The binder covers a patch of β-strands and neighboring loops on Exosporium protein C from Bacillales, a surface that mixes aromatic, small polar and charged side chains. Every structure and binding outcome here is a computed prediction, not a laboratory measurement.

Target sequence: MNSCEKNCSCERCKPCNVPVSGVMKAIDKCNITQVQPPSIVENFVFNVQEGFVESDFFTLTLPSITLTGNQKVRLEVSSQVGALTTSGPTFYIEDIYLTLNRNALPLNTNAGTNVETRIFSSMVKVNPVDNQNFTTLITLLHVDNPGPGVYTYSVDVRNESQNIEDPFIISTIITATIYNA

Starting minibinder, 94 residues: MNPGPFFEAAIRMLKRLQKASDKKMAKKVQKQIDLAEDALKNVGKLSLKEVEDIAEEVLDWAQKNADKMDKRKVTQLIKMIQNFLPNLRIVMAN

Predicted structure:
């Protein structure tokens, strides 16, 4: 007999909605539901920008988290970013960043460099003299181990592309998962 | 949220706005560019409160002068700062 637990869609087979601790922010009416059979405790925060934003800079900040003991944070970012190319030039340059911050300071690797993802490329236009749209998915994954304390993480999305007009951000999500190591 | 990249973007957007402005308004925009460039030059020395004050000054100026500028470009600038300020304030509260 197959359990409804895999893909429960009926009233009796609805996921066992036992809310677990977590701070969730979503566009408007998003609720976070965790299914726990057996009992599992997770600490998970996120923030989402959905809806079109015409800008070449956007920031998204997580609720503050508290780390104790040997807890670590897994940070995940996904963003869809694009622009309209300028009419005339036969090429454009993608130059898009995701950069992580902790407490309003750039988060650094052990080597002292920023924790960031950059897309940099020169692109030949399909219709060389026309305006055209481009979109790019840019992502960033990082594990941070700052020790016990209270931390506010954020991501900056930057679009520094060239031969473009009307830079935009379609959607961005940042998540933080707290776990014991 | 990092003040440096914010000021860099503000400068870029202000320069685009300046290019779309008549000579009289371009001089007024230049004052805002100078403010943002000075903020960027000194960003490592500014407190988050000082960053907030500068961002609010540019926002207030943009809102007051919006009718005299390219509507789309000034709206983009206003919306960028209106995204930045709440995010900055979250960090300041912690």
């Amino acid at each position: 007999m197959n359990s409804c637990e895999k893909n429960c869609s009926c009233e009796r087979c609805k996921p066992c909605n036992v809310p677990v601790s977590g701070v969730m922010k979503a566009i408007d009416k998003c609720n976070i539901t965790q299914v726990q059979p057996p009992s599992i405790v997770e600490n998970f925060v996120f923030n989402v920008q959905e809806g079109f934003v015409e800008s070449d800079f956007f920031t998204l900040t997580l609720p503050s988290i508290t780390l104790t003991g040997n807890q670590k944070v897994r940070l995940e970012v996904s963003s869809q970013v694009g622009a309209l190319t300028t009419s005339g030039p036969t090429f454009y340059i993608e130059d898009i960043y995701l950069t992580l911050n902790r407490n309003a300071l750039p988060l650094n690797t052990n080597a002292g460099t920023n924790v960031e993802t950059r897309i940099f490329s020169s692109m030949v236009k399909v219709n060389p003299v026309d305006n055209q749209n481009f979109t790019t998915l840019i992502t960033l994954l990082h594990v941070d181990n700052p020790g016990p304390g209270v931390y506010t993480y954020s991501v900056d999305v930057r679009n520094e592309s060239q031969n473009i007009e009307d830079p935009f951000i379609i959607s961005t999500i940042i998540t933080a998962t707290i776990y014991n190591a | 949220m990092n003040p440096g990249p914010f000021f860099e973007a503000a400068i870029r957007m202000l320069k685009r706005l300046q290019k779309a402005s008549d000579k009289k308004m371009a001089k007024k925009v230049q004052k805002q560019i100078d403010l943002a460039e000075d903020a960027l030059k000194n960003v490592g020395k500014l407190s988050l409160k000082e960053v907030e004050d500068i961002a609010e000054e540019v926002l207030d100026w943009a809102q007051k002068n919006a009718d005299k500028m390219d509507k789309r470009k000034v709206t983009q600038l206003i919306k960028m700062i209106q995204n930045f300020l709440p995010n900055l304030r979250i960090v300041m509260a912690n």

Each mutant alters the current lead, the best binder so far, beginning with this one.

## Mutant 1

What does p.Arg72Glu, in helix 4, do?

It is predicted to impair binding severely. Arg72 forms a salt bridge with target Asp166, whereas glutamate puts a negative charge near both that residue and target Glu54. Attraction probably turns into repulsion.

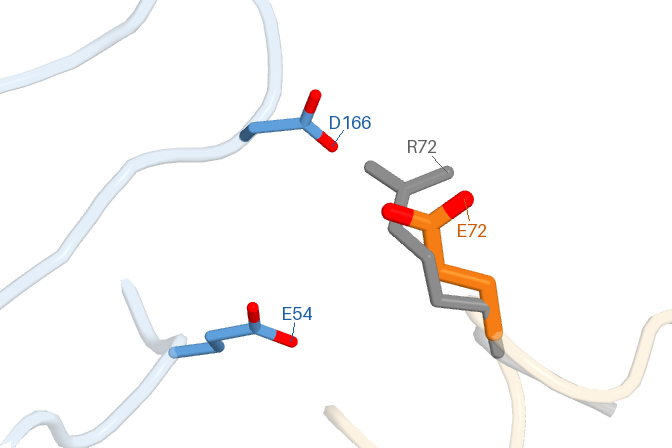
Close-up of p.Arg72Glu with target Glu54 and Asp166, showing the old side chain in gray, the new in orange and target residues in blue. Only one of the repeated predictions is pictured each time, with dashes for its possible hydrogen bonds; the text follows the consensus of the predictions, so the two can differ.

## Mutant 2

How does p.Pro5Arg/p.Met13Gln/p.Gln76Arg fare?

It outperforms in silico and becomes the current lead. In helix 1, Gln13 hydrogen-bonds to target Ser55 and Asp56, where methionine made only glancing contact. In helix 4, Arg76 reaches target Asp166 and hydrogen-bonds to the backbone of target Pro167. Arg5 keeps proline's packing but sits near the like-charged target Arg158. No single mutation can be credited.

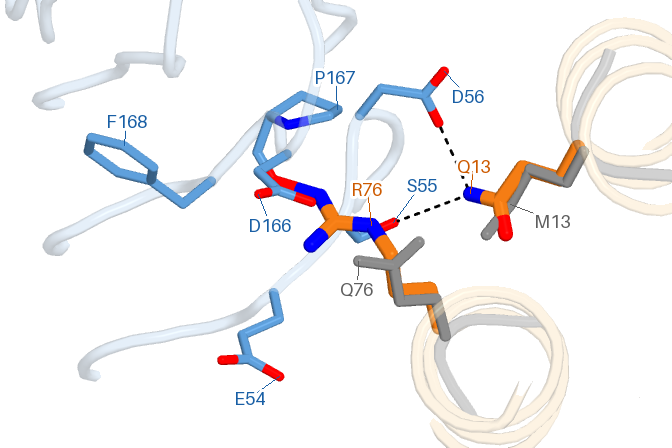
Mutations p.Gln76Arg/p.Met13Gln with target Glu54, Ser55, Asp56, Asp166 and Pro167.

## Mutant 3

What follows from p.Arg16Lys/p.Lys41Asp, in helices 1 and 2?

Predicted affinity is higher, and both mutations are kept. The contacts do not explain why: position 16 loses its salt bridge to target Asp56, binder Arg12 loses one to target Glu160, and position 41 has no lasting contact before or after.

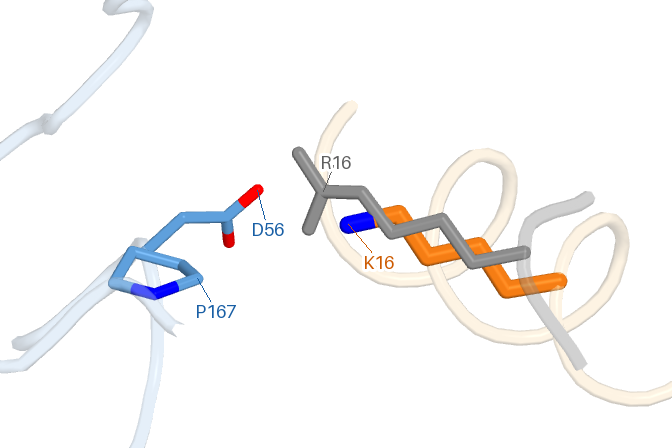
Mutation p.Arg16Lys with target Asp56 and Pro167.

## Mutant 4

Does p.Asp34Glu, in helix 2, change anything?

It is predicted to be harmless but brings no gain, so it is not kept. The charge is the same, and neither side chain steadily touches the target.

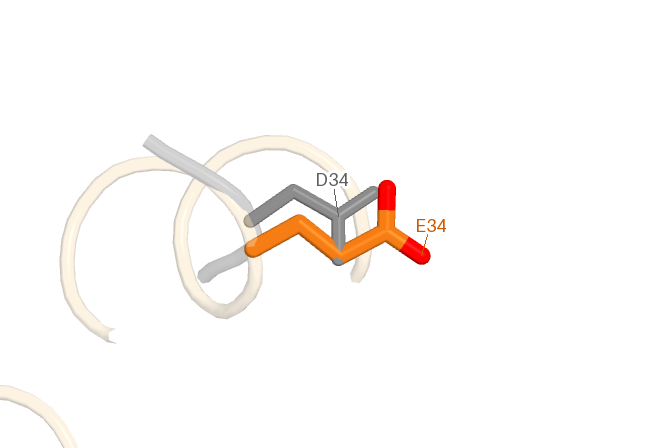
Mutation p.Asp34Glu, with no target residue near enough to draw.

## Mutant 5

What is the effect of p.Met1Asn/p.Leu48Phe/p.Arg76Ile/p.Asn94Gly?

Predicted affinity is much lower. Nonpolar Ile76 gives up arginine's salt bridge to target Glu54 and its hydrogen bonds to the target backbone. At the binder's C-terminus, Gly94 loses hydrogen bonds to target Ser64 and Thr152. Asn1 shifts the N-terminal contacts, while Phe48, in helix 3, still rests against target Ala104. The lost polar contacts are plausible causes, though none is isolated.

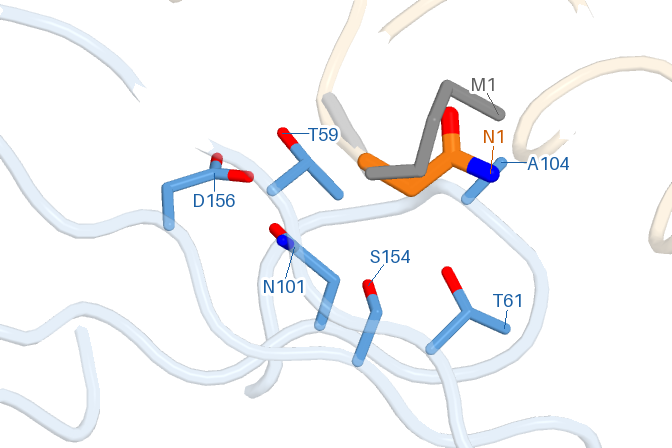
Mutation p.Met1Asn with target Thr59, Ala104, Ser154 and Asp156.

## Mutant 6

How does p.Phe6Leu/p.Asn87Arg compare with the current lead?

It underperforms badly in silico. From helix 4, Asn87 hydrogen-bonds to the backbone of target Thr59 and Thr61 and to the latter's side chain. Arginine loses the Thr61 bonds, though it gains a salt bridge with target Glu50. A compact amide seems to suit this strand better, but Leu6 may also matter: it still meets target Phe57, now without an aromatic ring.

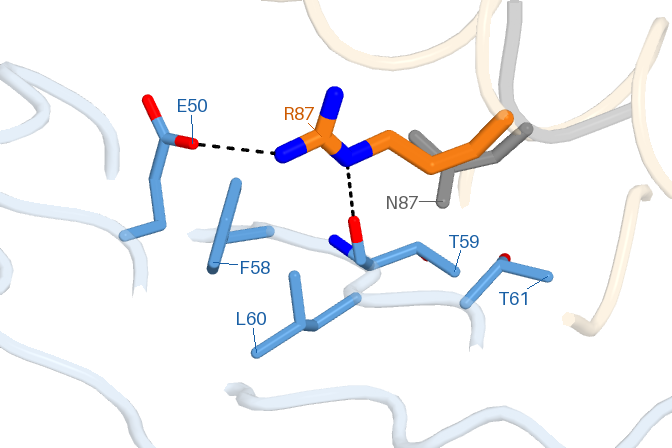
Mutation p.Asn87Arg with target Glu50, Thr59 and Thr61.

## Mutant 7

What happens with p.Met1Phe/p.Val91Leu?

The pair is predicted to be very harmful. Position 1 loses its backbone hydrogen bond to target Thr59, and binder Arg76 loses its bond to target Pro167. Leu91, in helix 4, adds contact with target Ala104, which Phe1 also touches. Extra bulk there may nudge the binder out of position.

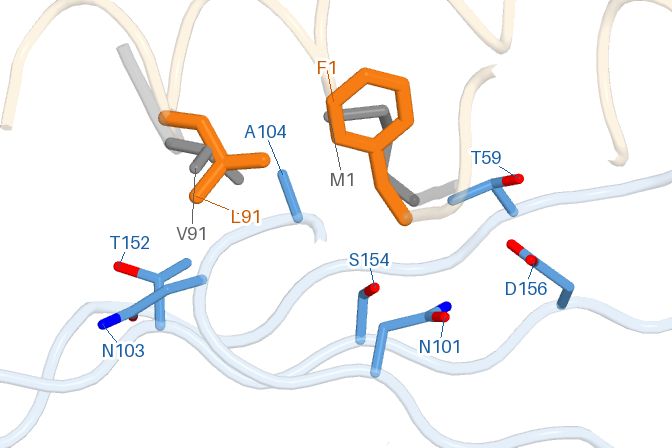
Mutations p.Met1Phe/p.Val91Leu with target Thr59, Asn103, Ala104 and Thr152.

## Mutant 8

Where does p.Arg72His/p.Asn83Asp, both in helix 4, leave the design?

Predicted affinity is about the same, and the current lead stays. His72 replaces the salt bridge to target Asp166 with a hydrogen bond. Asp83 still lies against target Phe58 but loses the bond to the backbone of target Thr59. A hydrogen-bonding partner may therefore suffice at position 72.

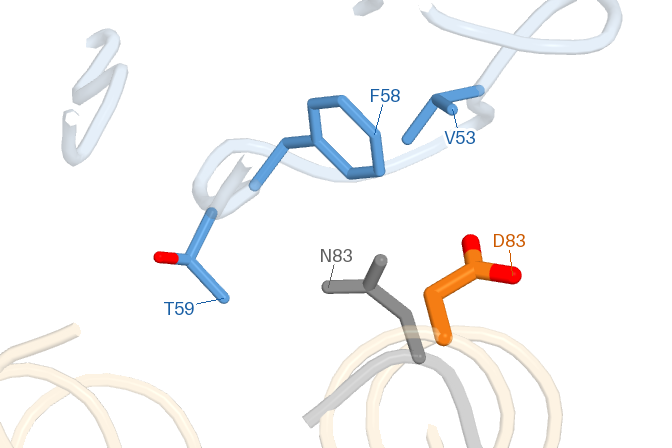
Mutation p.Asn83Asp with target Val53, Phe58 and Thr59.

## Mutant 9

What does p.Pro3Ile, early in helix 1, bring?

It is predicted to impair binding. Proline only grazes target Ala104, and isoleucine makes no stable contact. Among other shifts, binder Met1 loses its backbone bond to target Thr59, and binder Leu48 leaves target Ala104. Proline's rigidity may help position the N-terminus.

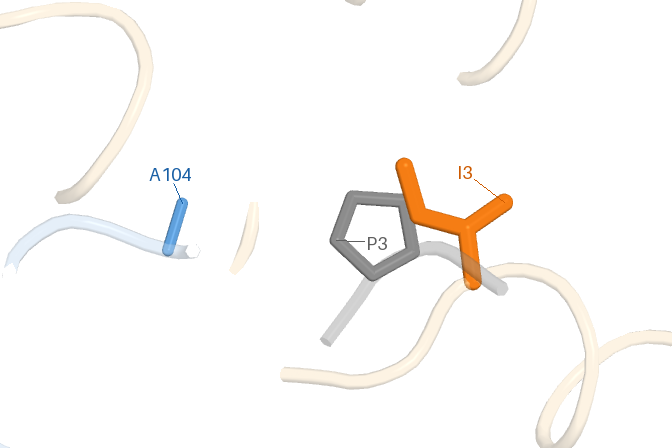
Mutation p.Pro3Ile with target Ala104.

## Mutant 10

How does p.Ala9Pro/p.Arg12Lys/p.Leu48Gln/p.Arg72Met perform?

It underperforms by a wide margin in silico, and its placement is too uncertain to read new contacts. Proline may disrupt helix 1 where Ala9 meets target Phe57, and methionine cannot keep the salt bridge to target Asp166, but the cause is unresolved.

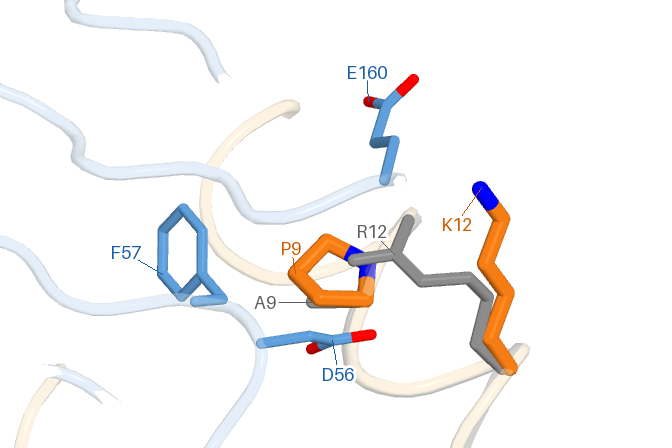
Mutations p.Arg12Lys/p.Ala9Pro, overlaid on the earlier design's pose, with target Asp56, Phe57 and Glu160.

## Mutant 11

What comes of p.Met1Thr/p.Phe7Leu/p.Arg12Lys/p.Lys24Glu?

It is predicted to improve binding and becomes the current lead. Thr1 keeps the backbone bonds to target Thr59 and Ser154, adds one to target Asp156, and offers its hydroxyl to target Thr61. Lys12 preserves the salt bridge to target Asp56, which binder Lys16 now joins. Positions 7 and 24 make no persistent contact. Thr1 is a plausible contributor but is not tested alone.

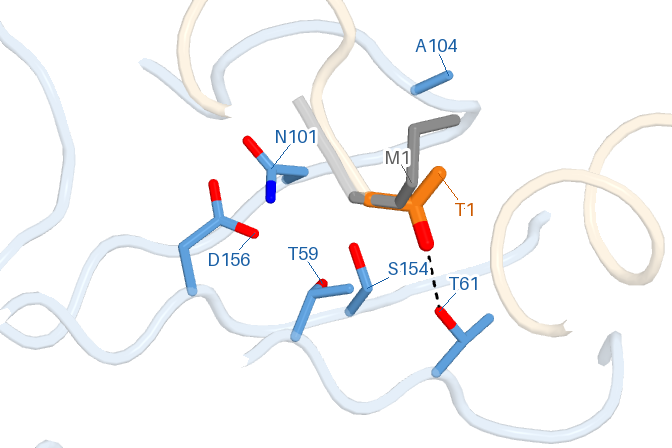
Mutation p.Met1Thr with target Thr59, Thr61, Ser154 and Asp156.

## Mutant 12

What does p.Arg5Asp, in helix 1, do?

It is predicted to be helpful and is carried forward. Arginine puts a positive charge beside target Arg158, whereas aspartate forms a salt bridge with it. The binder's Thr1 and Asn2 also gain hydrogen bonds. These gains apparently outweigh the nearby negative charge of target Asp156 and the loss of binder Lys12's salt bridge.

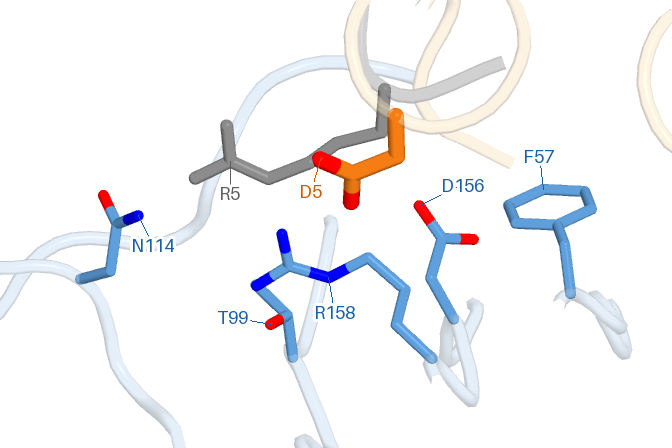
Mutation p.Arg5Asp with target Phe57, Asp156 and Arg158.

## Mutant 13

How does p.Pro3Thr/p.Asp5Arg/p.Ile90Thr turn out?

Predicted affinity is far lower. Arg5 pairs with target Asp156 but again faces target Arg158, and binder Thr1 loses its bonds to target Thr59 and Thr61. Thr90, in helix 4, keeps isoleucine's contact with target Thr61. Reversing the charge and removing Pro3 probably both contribute, in line with mutants 12 and 9.

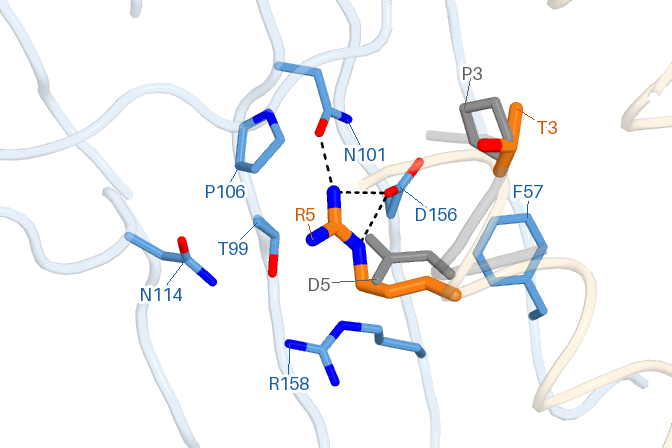
Mutations p.Asp5Arg/p.Pro3Thr with target Asn101, Pro106, Asp156 and Arg158.

## Mutant 14

What results from p.Asn2Pro/p.Lys12Tyr/p.Leu48Phe/p.Asn94Glu?

It is predicted to impair binding greatly, and no reliable bound arrangement emerges. In the current lead, Asn2 hydrogen-bonds to target Asn101 and Asp156, and Asn94 to target Thr152. Proline has no hydrogen-bond donor and glutamate adds length and charge, so both ends may loosen, though this is conjecture.

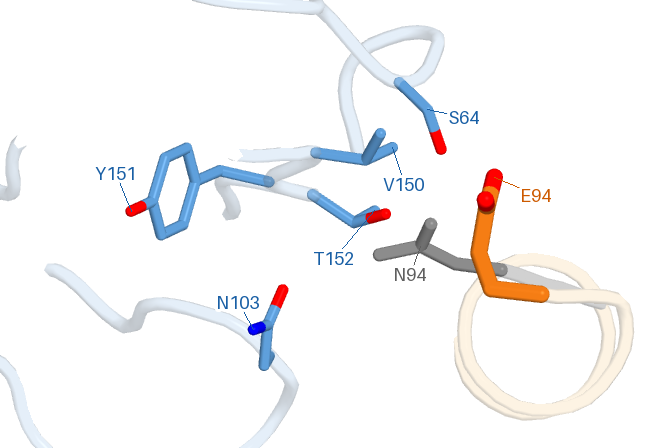
Mutation p.Asn94Glu, overlaid on the earlier design's pose, with target Ser64, Asn103 and Thr152.

## Mutant 15

How does p.Ala9His/p.Arg76Gln/p.Asn83Glu/p.Val91Asp fare?

It is predicted to be highly harmful, and the binder cannot be placed with confidence. Histidine might crowd target Phe57, glutamine cannot form the salt bridge to target Asp166, and aspartate brings charge where valine nestles against target Asn103, Ala104 and Thr152. Their effects cannot be separated from each other or from that of Glu83.

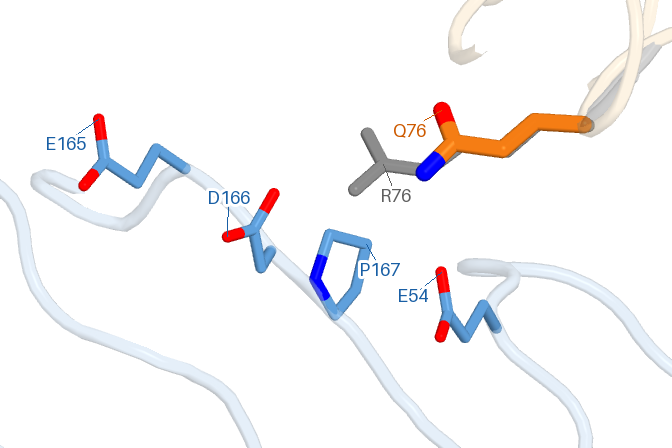
Mutation p.Arg76Gln, overlaid on the earlier design's pose, with target Glu54, Asp166 and Pro167.

## What the target wants

The best design is mutant 12, which has a confidently modelled interface and far outperforms the start in silico. It carries p.Met1Thr/p.Pro5Asp/p.Phe7Leu/p.Arg12Lys/p.Met13Gln/p.Arg16Lys/p.Lys24Glu/p.Lys41Asp/p.Gln76Arg.

Final sequence: TNPGDFLEAAIKQLKKLQKASDKEMAKKVQKQIDLAEDALDNVGKLSLKEVEDIAEEVLDWAQKNADKMDKRKVTRLIKMIQNFLPNLRIVMAN

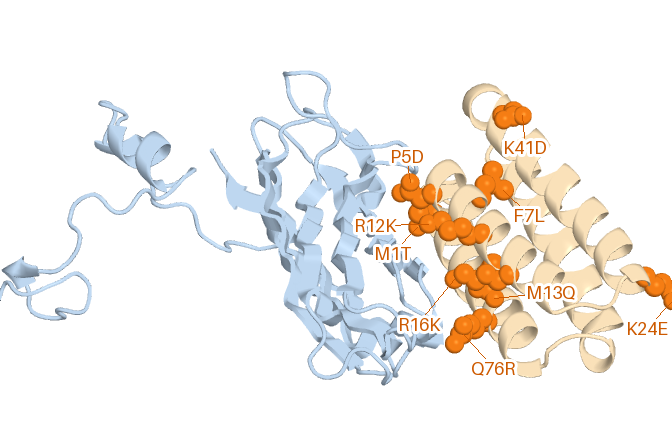
The final complex, with the target pale blue, the binder pale orange and side chains that differ from the start as orange spheres.

The predictions favor a binder whose N-terminus hydrogen-bonds to the target's strands, with small polar Thr1 and Asn2 followed by rigid Pro3. In helix 1, they favor aspartate at position 5, opposite target Arg158. The binder's nonpolar Phe6, Ala9 and Met80 cover target Phe57, though none is varied alone.

Along helix 4, the predictions favor arginines at 72 and 76 facing target Glu54 and Asp166, with histidine apparently tolerated at 72. Combined mutations also point to asparagine at 87 for target Thr59 and Thr61, and to a compact nonpolar residue at 91.

The clearest things to avoid are glutamate at 72, arginine in place of Asp5, and replacing Pro3. Less directly, the predictions argue against extra bulk at 1 and 91, proline at 2 or 9, and giving up the polar contacts of 76, 87 and 94.